Biochemist: The target is an ABM domain-containing protein from the Terrabacteria group: MPFMIRFDQGTVTVEQYHAINQGLEDAGQGNPVGREYHVGYIEDDGRLSVVDIWDSMENFETFGETLLPVLEAVGADAGEPRILPVDNIILGQ

The starting antibody Fv, numbered sequentially along each chain, is: VH: EVQLQQSGVELVRAGSSVKMSCKASGYDFIKHRMNWVKQRPGQGLEWIGYNAPIFSYTTYNEKFKGKTTLTVDKSSNTAYMQLRSLTSEDSAVYFCARGGRKDKKIAWDYWGQGTTLTVSS VL: DIQMTQIPSSLSASLGDRVSISCRASQDISDNLNWYQQKPDGTIKLLIYFADNLESGVPSRFSGSGSGTDYSLTISNLEQEDIATYFCQQNYDDTATFGGGTKLEIK

The predicted pose of the binder on its target:
Amino acid sequence: MPFMIRFDQGTVTVEQYHAINQGLEDAGQGNPVGREYHVGYIEDDGRLSVVDIWDSMENFETFGETLLPVLEAVGADAGEPRILPVDNIILGQ
Amino acid sequence: EVQLQQSGVELVRAGSSVKMSCKASGYDFIKHRMNWVKQRPGQGLEWIGYNAPIFSYTTYNEKFKGKTTLTVDKSSNTAYMQLRSLTSEDSAVYFCARGGRKDKKIAWDYWGQGTTLTVSS
Amino acid sequence: DIQMTQIPSSLSASLGDRVSISCRASQDISDNLNWYQQKPDGTIKLLIYFADNLESGVPSRFSGSGSGTDYSLTISNLEQEDIATYFCQQNYDDTATFGGGTKLEIK
């Protein structure tokens, strides 16, 4: 069962977001196992928020072992994620 | 050596609250879920919920959402379960159990010794 | 909620016997089925995970089998230490449900 993960409670800037992505790529986790979709989006106040679709909570938790050190190295506060079960996904064209 | 040491026997009055603990040692606390289970005398096992310390989130069995609060203290490697508005139906042994990693498909590979709760009128 | 039906509820057998315990899920759980042993003193340990994988330190006389909705635990060459209650558990879709348990006694 897939889960939607929202990182929208933090204070991540667009610049930090790109540094985080680079840190994940450097650690071999630019395309982590189990992440089906990733959207980084800009809030009205300029903060960067994320919506992910993960195939399982297990894979997301495993990714956390890489994500947390990268966040720390960048000095980013992504906040606690909101975790929501996915009822349906309709793919675009 | 992985160990889960649960807090001692609780005897409490109906209507009150209780908070019990599960102290973990011998492993990286944040990398494993901590599950909680209820077992009434002579009965089977009921899953209450888990904490996932790595992202500080909690999942509850729907039956227990209004009854329980599950928390963790990462600095002391301790999980807590609070039960509120106690009734005789809450008298049980409560277990904590560590969720395994992905290689064990998150099966619960270590269990605490249990905490016995008796609710008196 | 996924319901788990475990049979029998109790079982009496002799030393050296082979016994099987059945566990049925209300839906396909894709081998997300675990077996636990609870000793008379109340202590619980994992025996089998993901339907048929033996946990480290568990004697090879324990084995798991099954798929889909139907699963079994087999204990061969019963020993005195096998006196316990056995529970199946599904851990599919981020939930957990236990079977009702099987109390094993040795004649």
């Amino acid at each position: 069962m897939p889960f939607m993960i929202r990182f929208d409670q933090g204070t991540v800037t667009v610049e930090q977001y790109h540094a985080i992505n680079q840190g994940l790529e450097d650690a071999g986790q630019g395309n982590p196992v189990g992440r089906e979709y990733h959207v980084g989006y800009i809030e009205d106040d300029g903060r960067l928020s994320v919506v992910d679709i993960w195939d399982s909570m297990e894979n997301f938790e495993t990714f956390g072992e890489t994500l947390l050190p990268v966040l720390e190295a960048v000095g980013a506060d992504a906040g606690e994620p909101r975790i929501l079960p996915v009822d349906n996904i309709i793919l675009g064209q | 050596e992985v160990q889960l040491q649960q807090s001692g026997v609780e005897l409490v009055r109906a209507g009150s609250s209780v908070k019990m603990s599960c102290k973990a040692s011998g492993y990286d606390f944040i990398k494993h879920r901590m599950n909680w289970v209820k077992q009434r005398p002579g009965q089977g096992l009921e899953w209450i919920g888990y904490n996932a310390p790595i992202f500080s989130y909690t999942t509850y069995n729907e039956k227990f959402k209004g009854k329980t609060t599950l928390t963790v203290d990462k600095s002391s490697n301790t999980a807590y379960m609070q039960l509120r508005s106690l009734t005789s139906e809450d008298s049980a042994v409560y277990f904590c159990a560590r969720g395994g990693r992905k290689d064990k498909k998150i099966a619960w590979d270590y269990w605490g010794q249990g905490t016995t709760l008796t609710v008196s009128s | 909620d996924i319901q788990m039906t475990q049979i029998p509820s109790s079982l009496s057998a002799s030393l050296g016997d082979r016994v099987s315990i059945s566990c049925r899920a209300s839906q396909d759980i894709s081998d997300n089925l675990n077996w636990y042993q609870q000793k008379p003193d109340g202590t619980i340990k994992l025996l089998i995970y993901f339907a048929d994988n033996l946990e480290s330190g568990v004697p090879s006389r324990f084995s798991g089998s099954g798929s889909g909705t139907d699963y079994s635990l087999t204990i061969s060459n019963l020993e005195q230490e096998d006196i316990a209650t056995y529970f199946c558990q599904q851990n599919y879709d981020d939930t957990a449900t236990f079977g009702g348990g099987t109390k094993l006694e040795i004649k």

Structural biologist: All the structures and outcomes we discuss are computed, with no affinity measurement behind them.

Biochemist: What happens in the first step, VH I106M + VL D94N?

Structural biologist: VH Ile106 rests against target Glu58, and VL Asp94 against target Phe3. The predicted effect is positive, making this the current lead. Both contacts persist, and VL Asn94 also reaches target Met57. A neutral amide may suit that hydrophobic patch better than a charge, but neither change can take the credit alone.

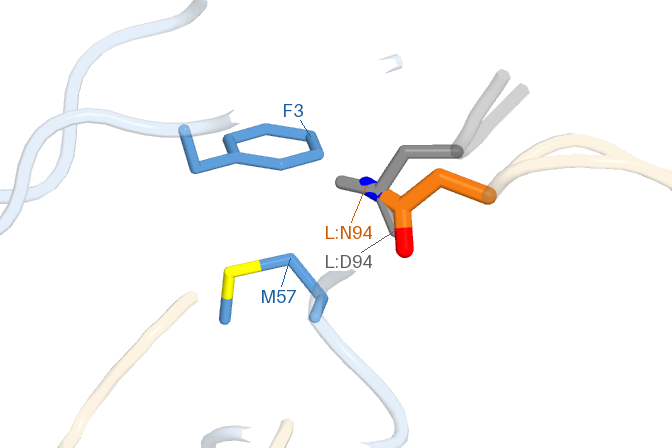
VL D94N, with the old side chain gray, the new one orange, and target Phe3 and Met57 blue. In every panel, a dashed line is a polar contact in that particular model; the discussion ignores those that don't recur across predictions.

Biochemist: And VL N94T?

Structural biologist: VL Asn94 touches target Phe3 and Met57. The variant underperforms in silico and is dropped. Threonine holds neither contact, perhaps because its branched side chain has less reach.

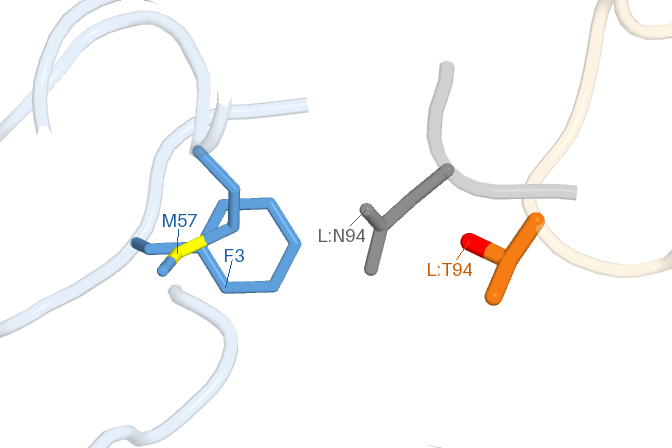
VL N94T beside target Phe3 and Met57.

Biochemist: What about VH F55W?

Structural biologist: VH Phe55, in CDR-H2, sits among target Phe7, Phe60, Glu61, Gly64, Leu67 and Pro81. Tryptophan is favored by the calculation and joins the current lead. It keeps those neighbors, adds target Leu68 and hydrogen-bonds to the backbone of target Phe60. The larger ring probably fills this mostly hydrophobic pocket better, while its NH supplies a donor that phenylalanine lacks.

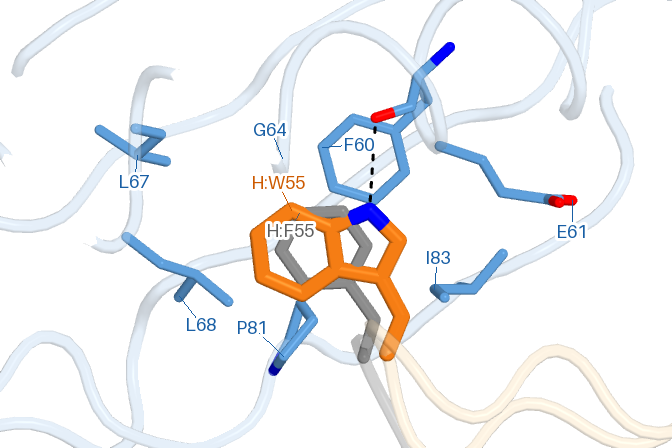
VH F55W among target Phe60, Gly64, Leu67 and Leu68.

Biochemist: How does VH R101G + VH M106Q fare?

Structural biologist: In CDR-H3, VH Arg101 forms a salt bridge with target Glu65, and VH Met106 touches target Glu58. The pair is less likely to bind, by the model, so the current lead stands. The glutamine gains a hydrogen bond to target Glu58, which the glycine only grazes. That gain may not repay the lost salt bridge.

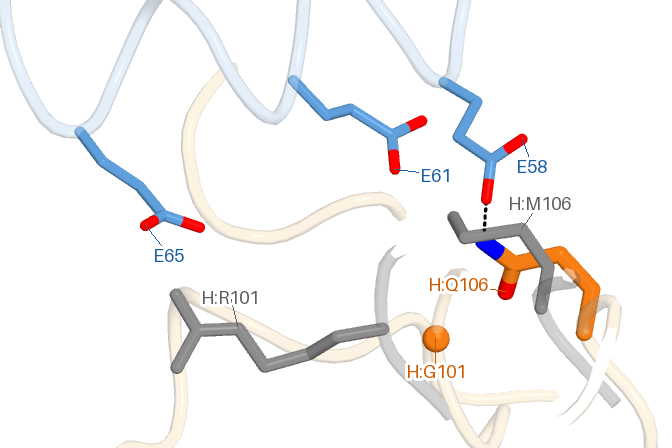
VH R101G + VH M106Q near target Glu58, Glu61 and Glu65.

Biochemist: What does VL N94M do?

Structural biologist: In the current lead, VL Asn94 touches only target Phe3. The predicted effect is negative, so asparagine stays. Methionine reaches both target Phe3 and Met57, but VL Asp93 loses its hydrogen bond to the backbone of target Met1. The contacts give no clear explanation.

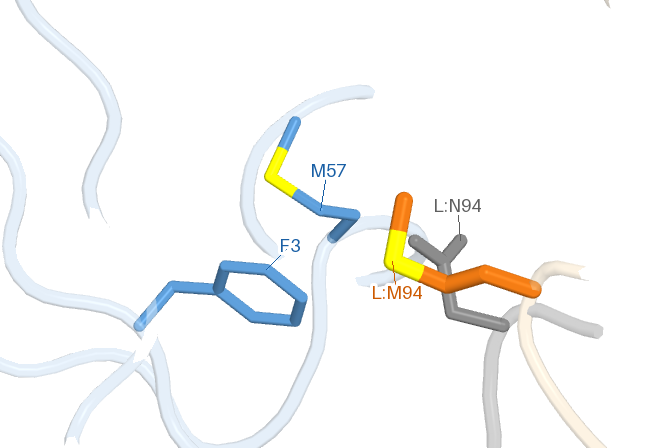
VL N94M with target Phe3 and Met57.

Biochemist: And VH W55I?

Structural biologist: VH Trp55 occupies the pocket around target Phe60. Replacing it is predicted to be very damaging, and it stays. Isoleucine touches target Met57, Phe60, Glu61 and Ile83, but loses the backbone hydrogen bond and neighbors including target Phe7, Leu67 and Leu68. Hydrophobicity alone seems insufficient here.

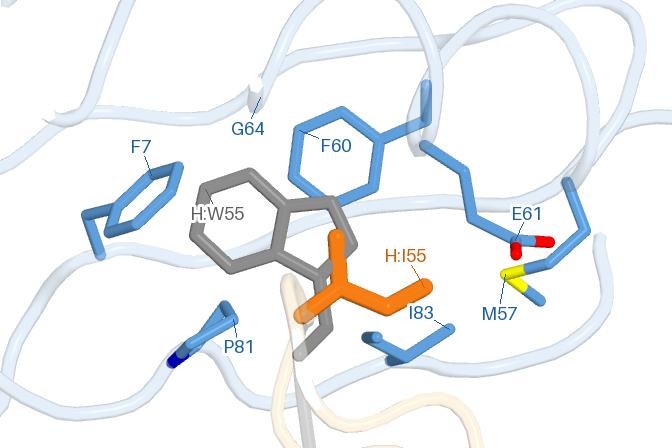
VH W55I among target Phe7, Met57, Phe60 and Ile83.

Biochemist: What comes of VH A52P + VH Y57V?

Structural biologist: VH Ala52 touches target Glu61, and VH Tyr57 lies against target Met57 and Ile83. This step is strongly disfavored by the calculation and discarded. Proline keeps the alanine's contact, while valine trades target Met57 for Pro81. Either losing the aromatic ring or constraining the loop could be responsible.

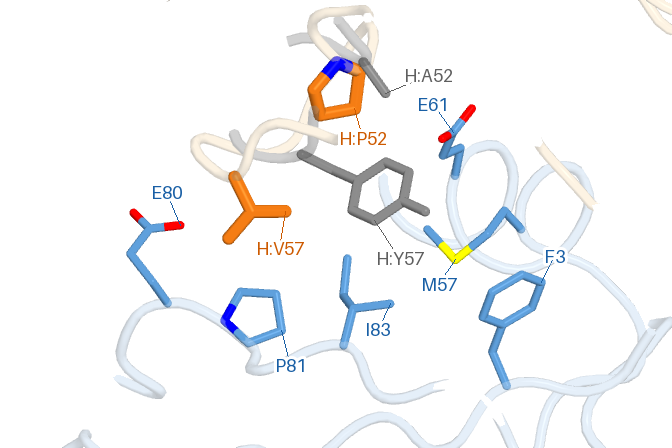
VH A52P + VH Y57V near target Met57, Glu61, Pro81 and Ile83.

Biochemist: What about VH R33N, in CDR-H1?

Structural biologist: VH Arg33 lies against target Glu61 and forms a salt bridge with it. The variant is far less likely to bind, by the model, so arginine stays. No reliable binding arrangement emerges. A short, neutral side chain presumably cannot replace that charge pairing.

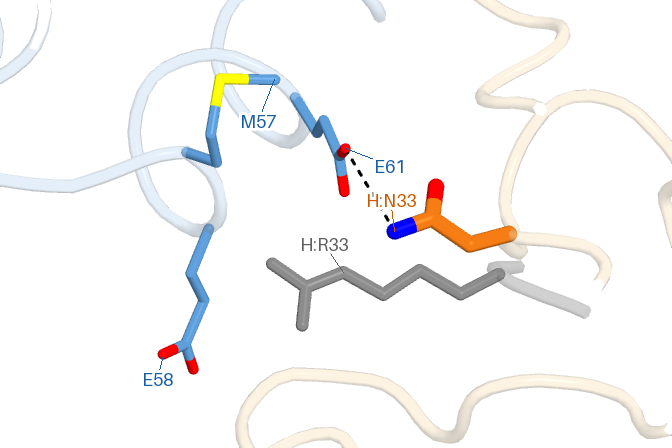
VH R33N with target Met57, Glu58 and Glu61.

Biochemist: And VH R33E + VH Y57S?

Structural biologist: VH Arg33 pairs with target Glu61, while VH Tyr57 covers target Met57 and Ile83. The predicted effect is strongly negative, and neither change is kept. The new glutamate puts a like charge beside target Glu61, and serine just brushes target Ile83. Repulsion and lost packing probably both contribute.

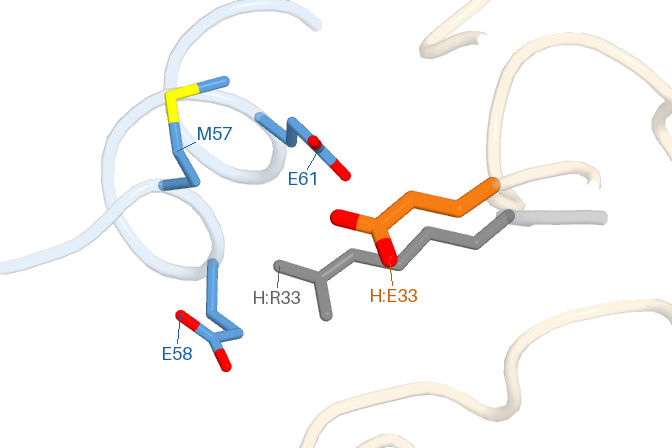
VH R33E beside target Met57, Glu58 and Glu61.

Biochemist: How does VH K31W + VH A52N compare?

Structural biologist: VH Lys31 contacts target Glu65, and VH Ala52 contacts target Glu61. The pair greatly underperforms the current lead in silico. The model cannot place the antibody with confidence, so crowding by the larger side chains is only a guess.

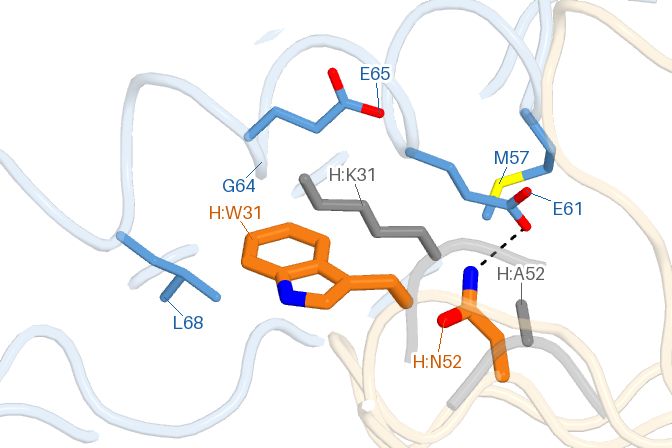
VH K31W + VH A52N near target Glu61, Gly64 and Glu65.

Biochemist: What happens with VH I54L + VL D93S?

Structural biologist: VH Ile54 lies along target Glu61, Gly64, Glu65 and Leu68, while VL Asp93 hydrogen-bonds to the backbone of target Met1. The step is predicted to be highly damaging and is dropped. Leucine keeps only target Gly64 and Leu68, and serine touches target Met1 without the bond. Isoleucine's branching may fit this helical surface better, though the two effects cannot be separated.

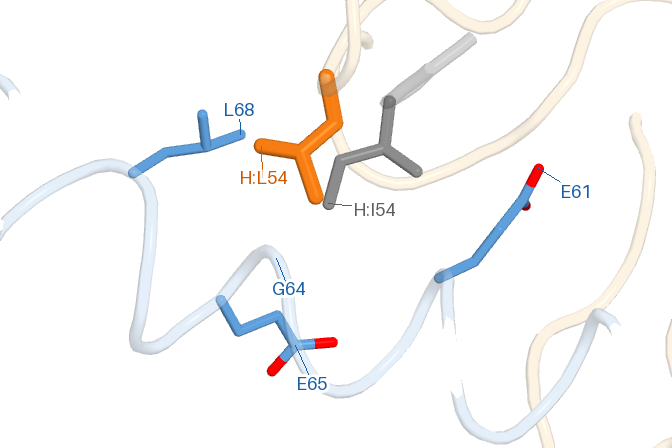
VH I54L against target Glu61, Gly64, Glu65 and Leu68.

Biochemist: And VH I54E + VH W55V?

Structural biologist: VH Ile54 covers the helix around target Gly64, and VH Trp55 fills the adjoining pocket. The calculation heavily disfavors the pair, leaving the current lead in place. No trustworthy complex results. Plausibly, valine underfills the pocket while glutamate is repelled by the acidic helix.

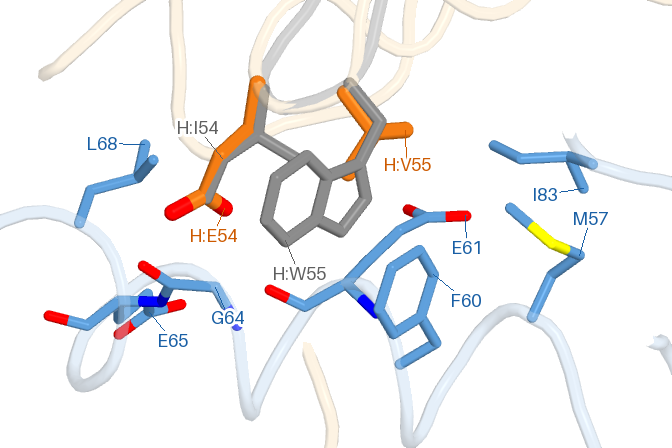
VH I54E + VH W55V laid onto the earlier design's pose, with target Phe60, Glu61 and Glu65.

Biochemist: What does VH I54T do by itself?

Structural biologist: VH Ile54 spans the helical face from target Glu61 to Leu68. Threonine makes the design much less likely to bind, by the model, and is not kept. Its placement is uncertain. Since threonine is also beta-branched, isoleucine's nonpolar bulk seems to matter.

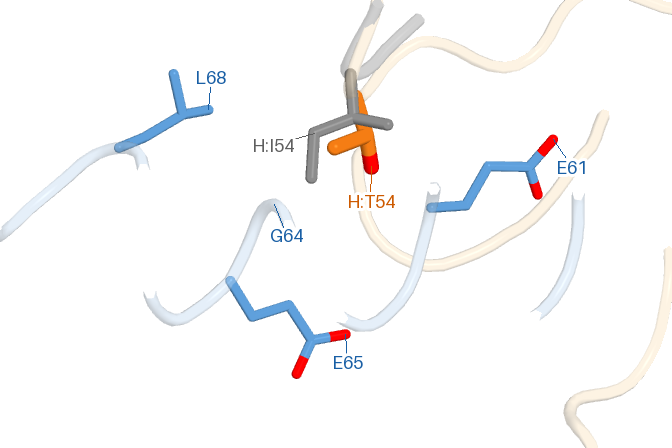
VH I54T with target Glu61, Gly64, Glu65 and Leu68.

Biochemist: And the combination VH I54T + VH R101K?

Structural biologist: VH Ile54 lies on that same face, and VH Arg101 pairs with target Glu65. This also underperforms the current lead in silico by a wide margin. Lysine preserves the salt bridge, but threonine touches only target Gly64. Given the previous step, threonine is the likelier cause.

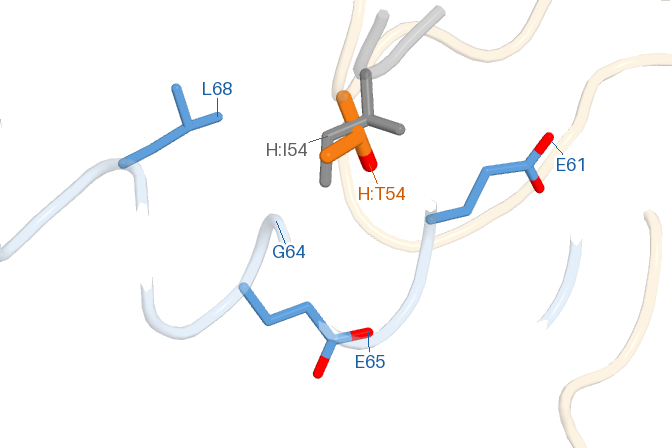
VH I54T near target Glu61, Gly64, Glu65 and Leu68.

Biochemist: What about VH K31Y + VL S30D?

Structural biologist: VH Lys31 touches target Glu65, while VL Ser30 has no lasting contact. The pair is predicted to be advantageous and becomes the current lead. Tyrosine rests on target Glu65, and the aspartate still lacks a steady partner. Elsewhere, VH Tyr50 gains a hydrogen bond to target Glu61, framework VH Lys74 a salt bridge to target Glu80, and VH Arg101 packing against target Glu65. VH Ile54 loses target Glu61 and Glu65. The interface may settle differently, though which change drives that is unclear.

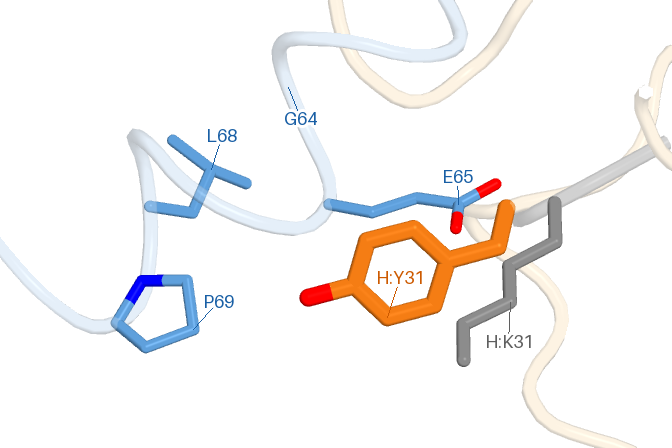
VH K31Y beside target Gly64, Glu65, Leu68 and Pro69.

Biochemist: How does VH Y31K + VH M106G fare?

Structural biologist: VH Tyr31 meets target Glu65, and VH Met106 meets target Glu58. The predicted effect is sharply negative, so both stay. Lysine still touches target Glu65, but glycine loses target Glu58, and the VH Tyr50 hydrogen bond disappears. Losing methionine's packing may add to the cost of undoing the tyrosine.

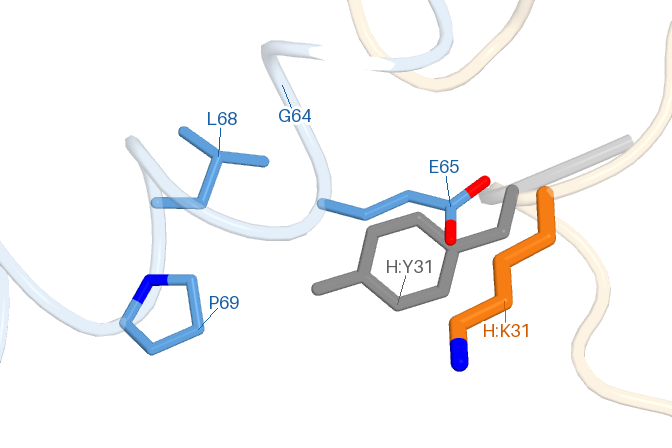
VH Y31K with target Gly64, Glu65, Leu68 and Pro69.

Biochemist: And VH I54Q + VH W55M?

Structural biologist: VH Ile54 now touches target Gly64 and Leu68, and VH Trp55 fills its pocket out to target Ile83. This step is strongly disfavored by the calculation and set aside. Glutamine hydrogen-bonds to the backbone of target Glu61 and Gly64, but methionine retains only target Phe7, Phe60 and Leu67. The new bonds apparently cannot offset the lost packing.

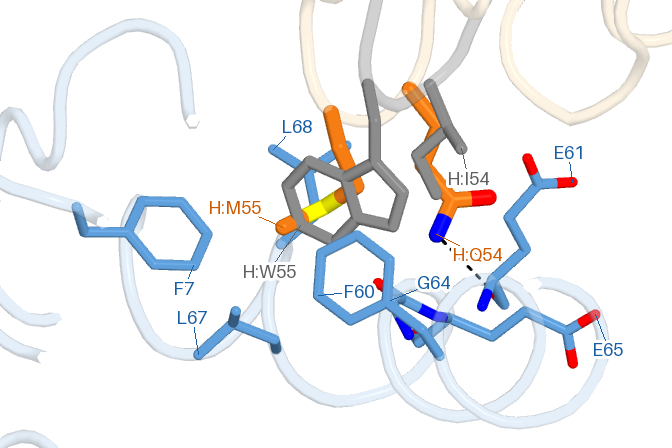
VH I54Q + VH W55M among target Phe7, Phe60, Glu61, Gly64 and Leu67.

Biochemist: What does VH K102F do?

Structural biologist: VH Lys102 hydrogen-bonds to target Asn59 and touches target Thr62. The variant underperforms in silico, so lysine stays. Phenylalanine lies against target Glu58 and Thr62 without that bond, and VH Lys74 loses its salt bridge. A positively charged donor probably suits this polar, acidic patch better.

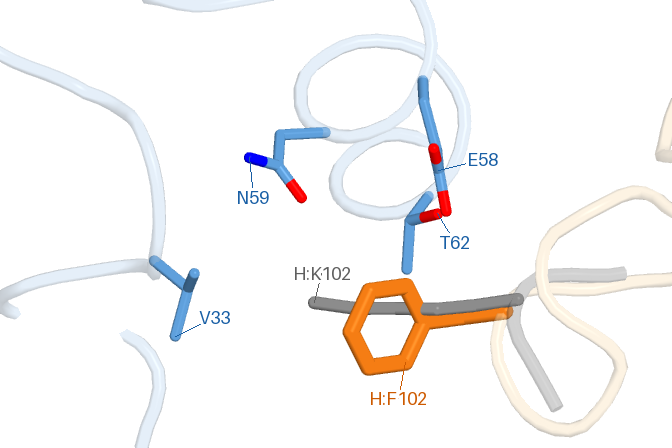
VH K102F near target Val33, Glu58, Asn59 and Thr62.

Biochemist: Which design comes out best overall?

Structural biologist: It carries VH K31Y + VH F55W + VH I106M + VL S30D + VL D94N and far outperforms the start in silico, with a confidently predicted interface. Its sequence is: VH: EVQLQQSGVELVRAGSSVKMSCKASGYDFIYHRMNWVKQRPGQGLEWIGYNAPIWSYTTYNEKFKGKTTLTVDKSSNTAYMQLRSLTSEDSAVYFCARGGRKDKKMAWDYWGQGTTLTVSS VL: DIQMTQIPSSLSASLGDRVSISCRASQDIDDNLNWYQQKPDGTIKLLIYFADNLESGVPSRFSGSGSGTDYSLTISNLEQEDIATYFCQQNYDNTATFGGGTKLEIK

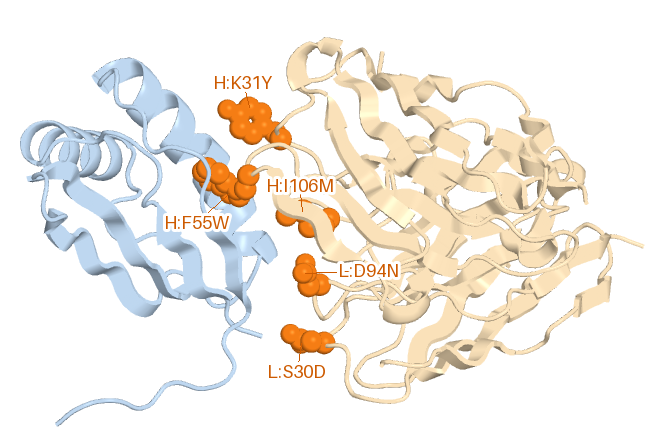
The final complex, with the target pale blue, the binder pale orange and side chains that differ from the start as orange spheres.

Biochemist: So what does this target want from a binder?

Structural biologist: The predictions favor a hydrophobic center in CDR-H2. The clearest cases are VH Trp55, filling the pocket and bonding to the backbone of target Phe60, and VH Ile54, laying nonpolar bulk against target Gly64 and Leu68. Around them, the model prefers positive side chains along the acidic helical surface: VH Arg33 at target Glu61, VH Lys102 at target Asn59 and, less certainly, VH Arg101 at target Glu65.

At the edge, VL Asn94 is favored over threonine or methionine. VH Tyr31, VH Tyr57, VH Met106 and the small VH Ala52 look worth keeping, though their support comes only from paired changes. The predictions argue against shrinking VH Trp55, making VH Ile54 polar, or removing the positive charge that faces target Glu61.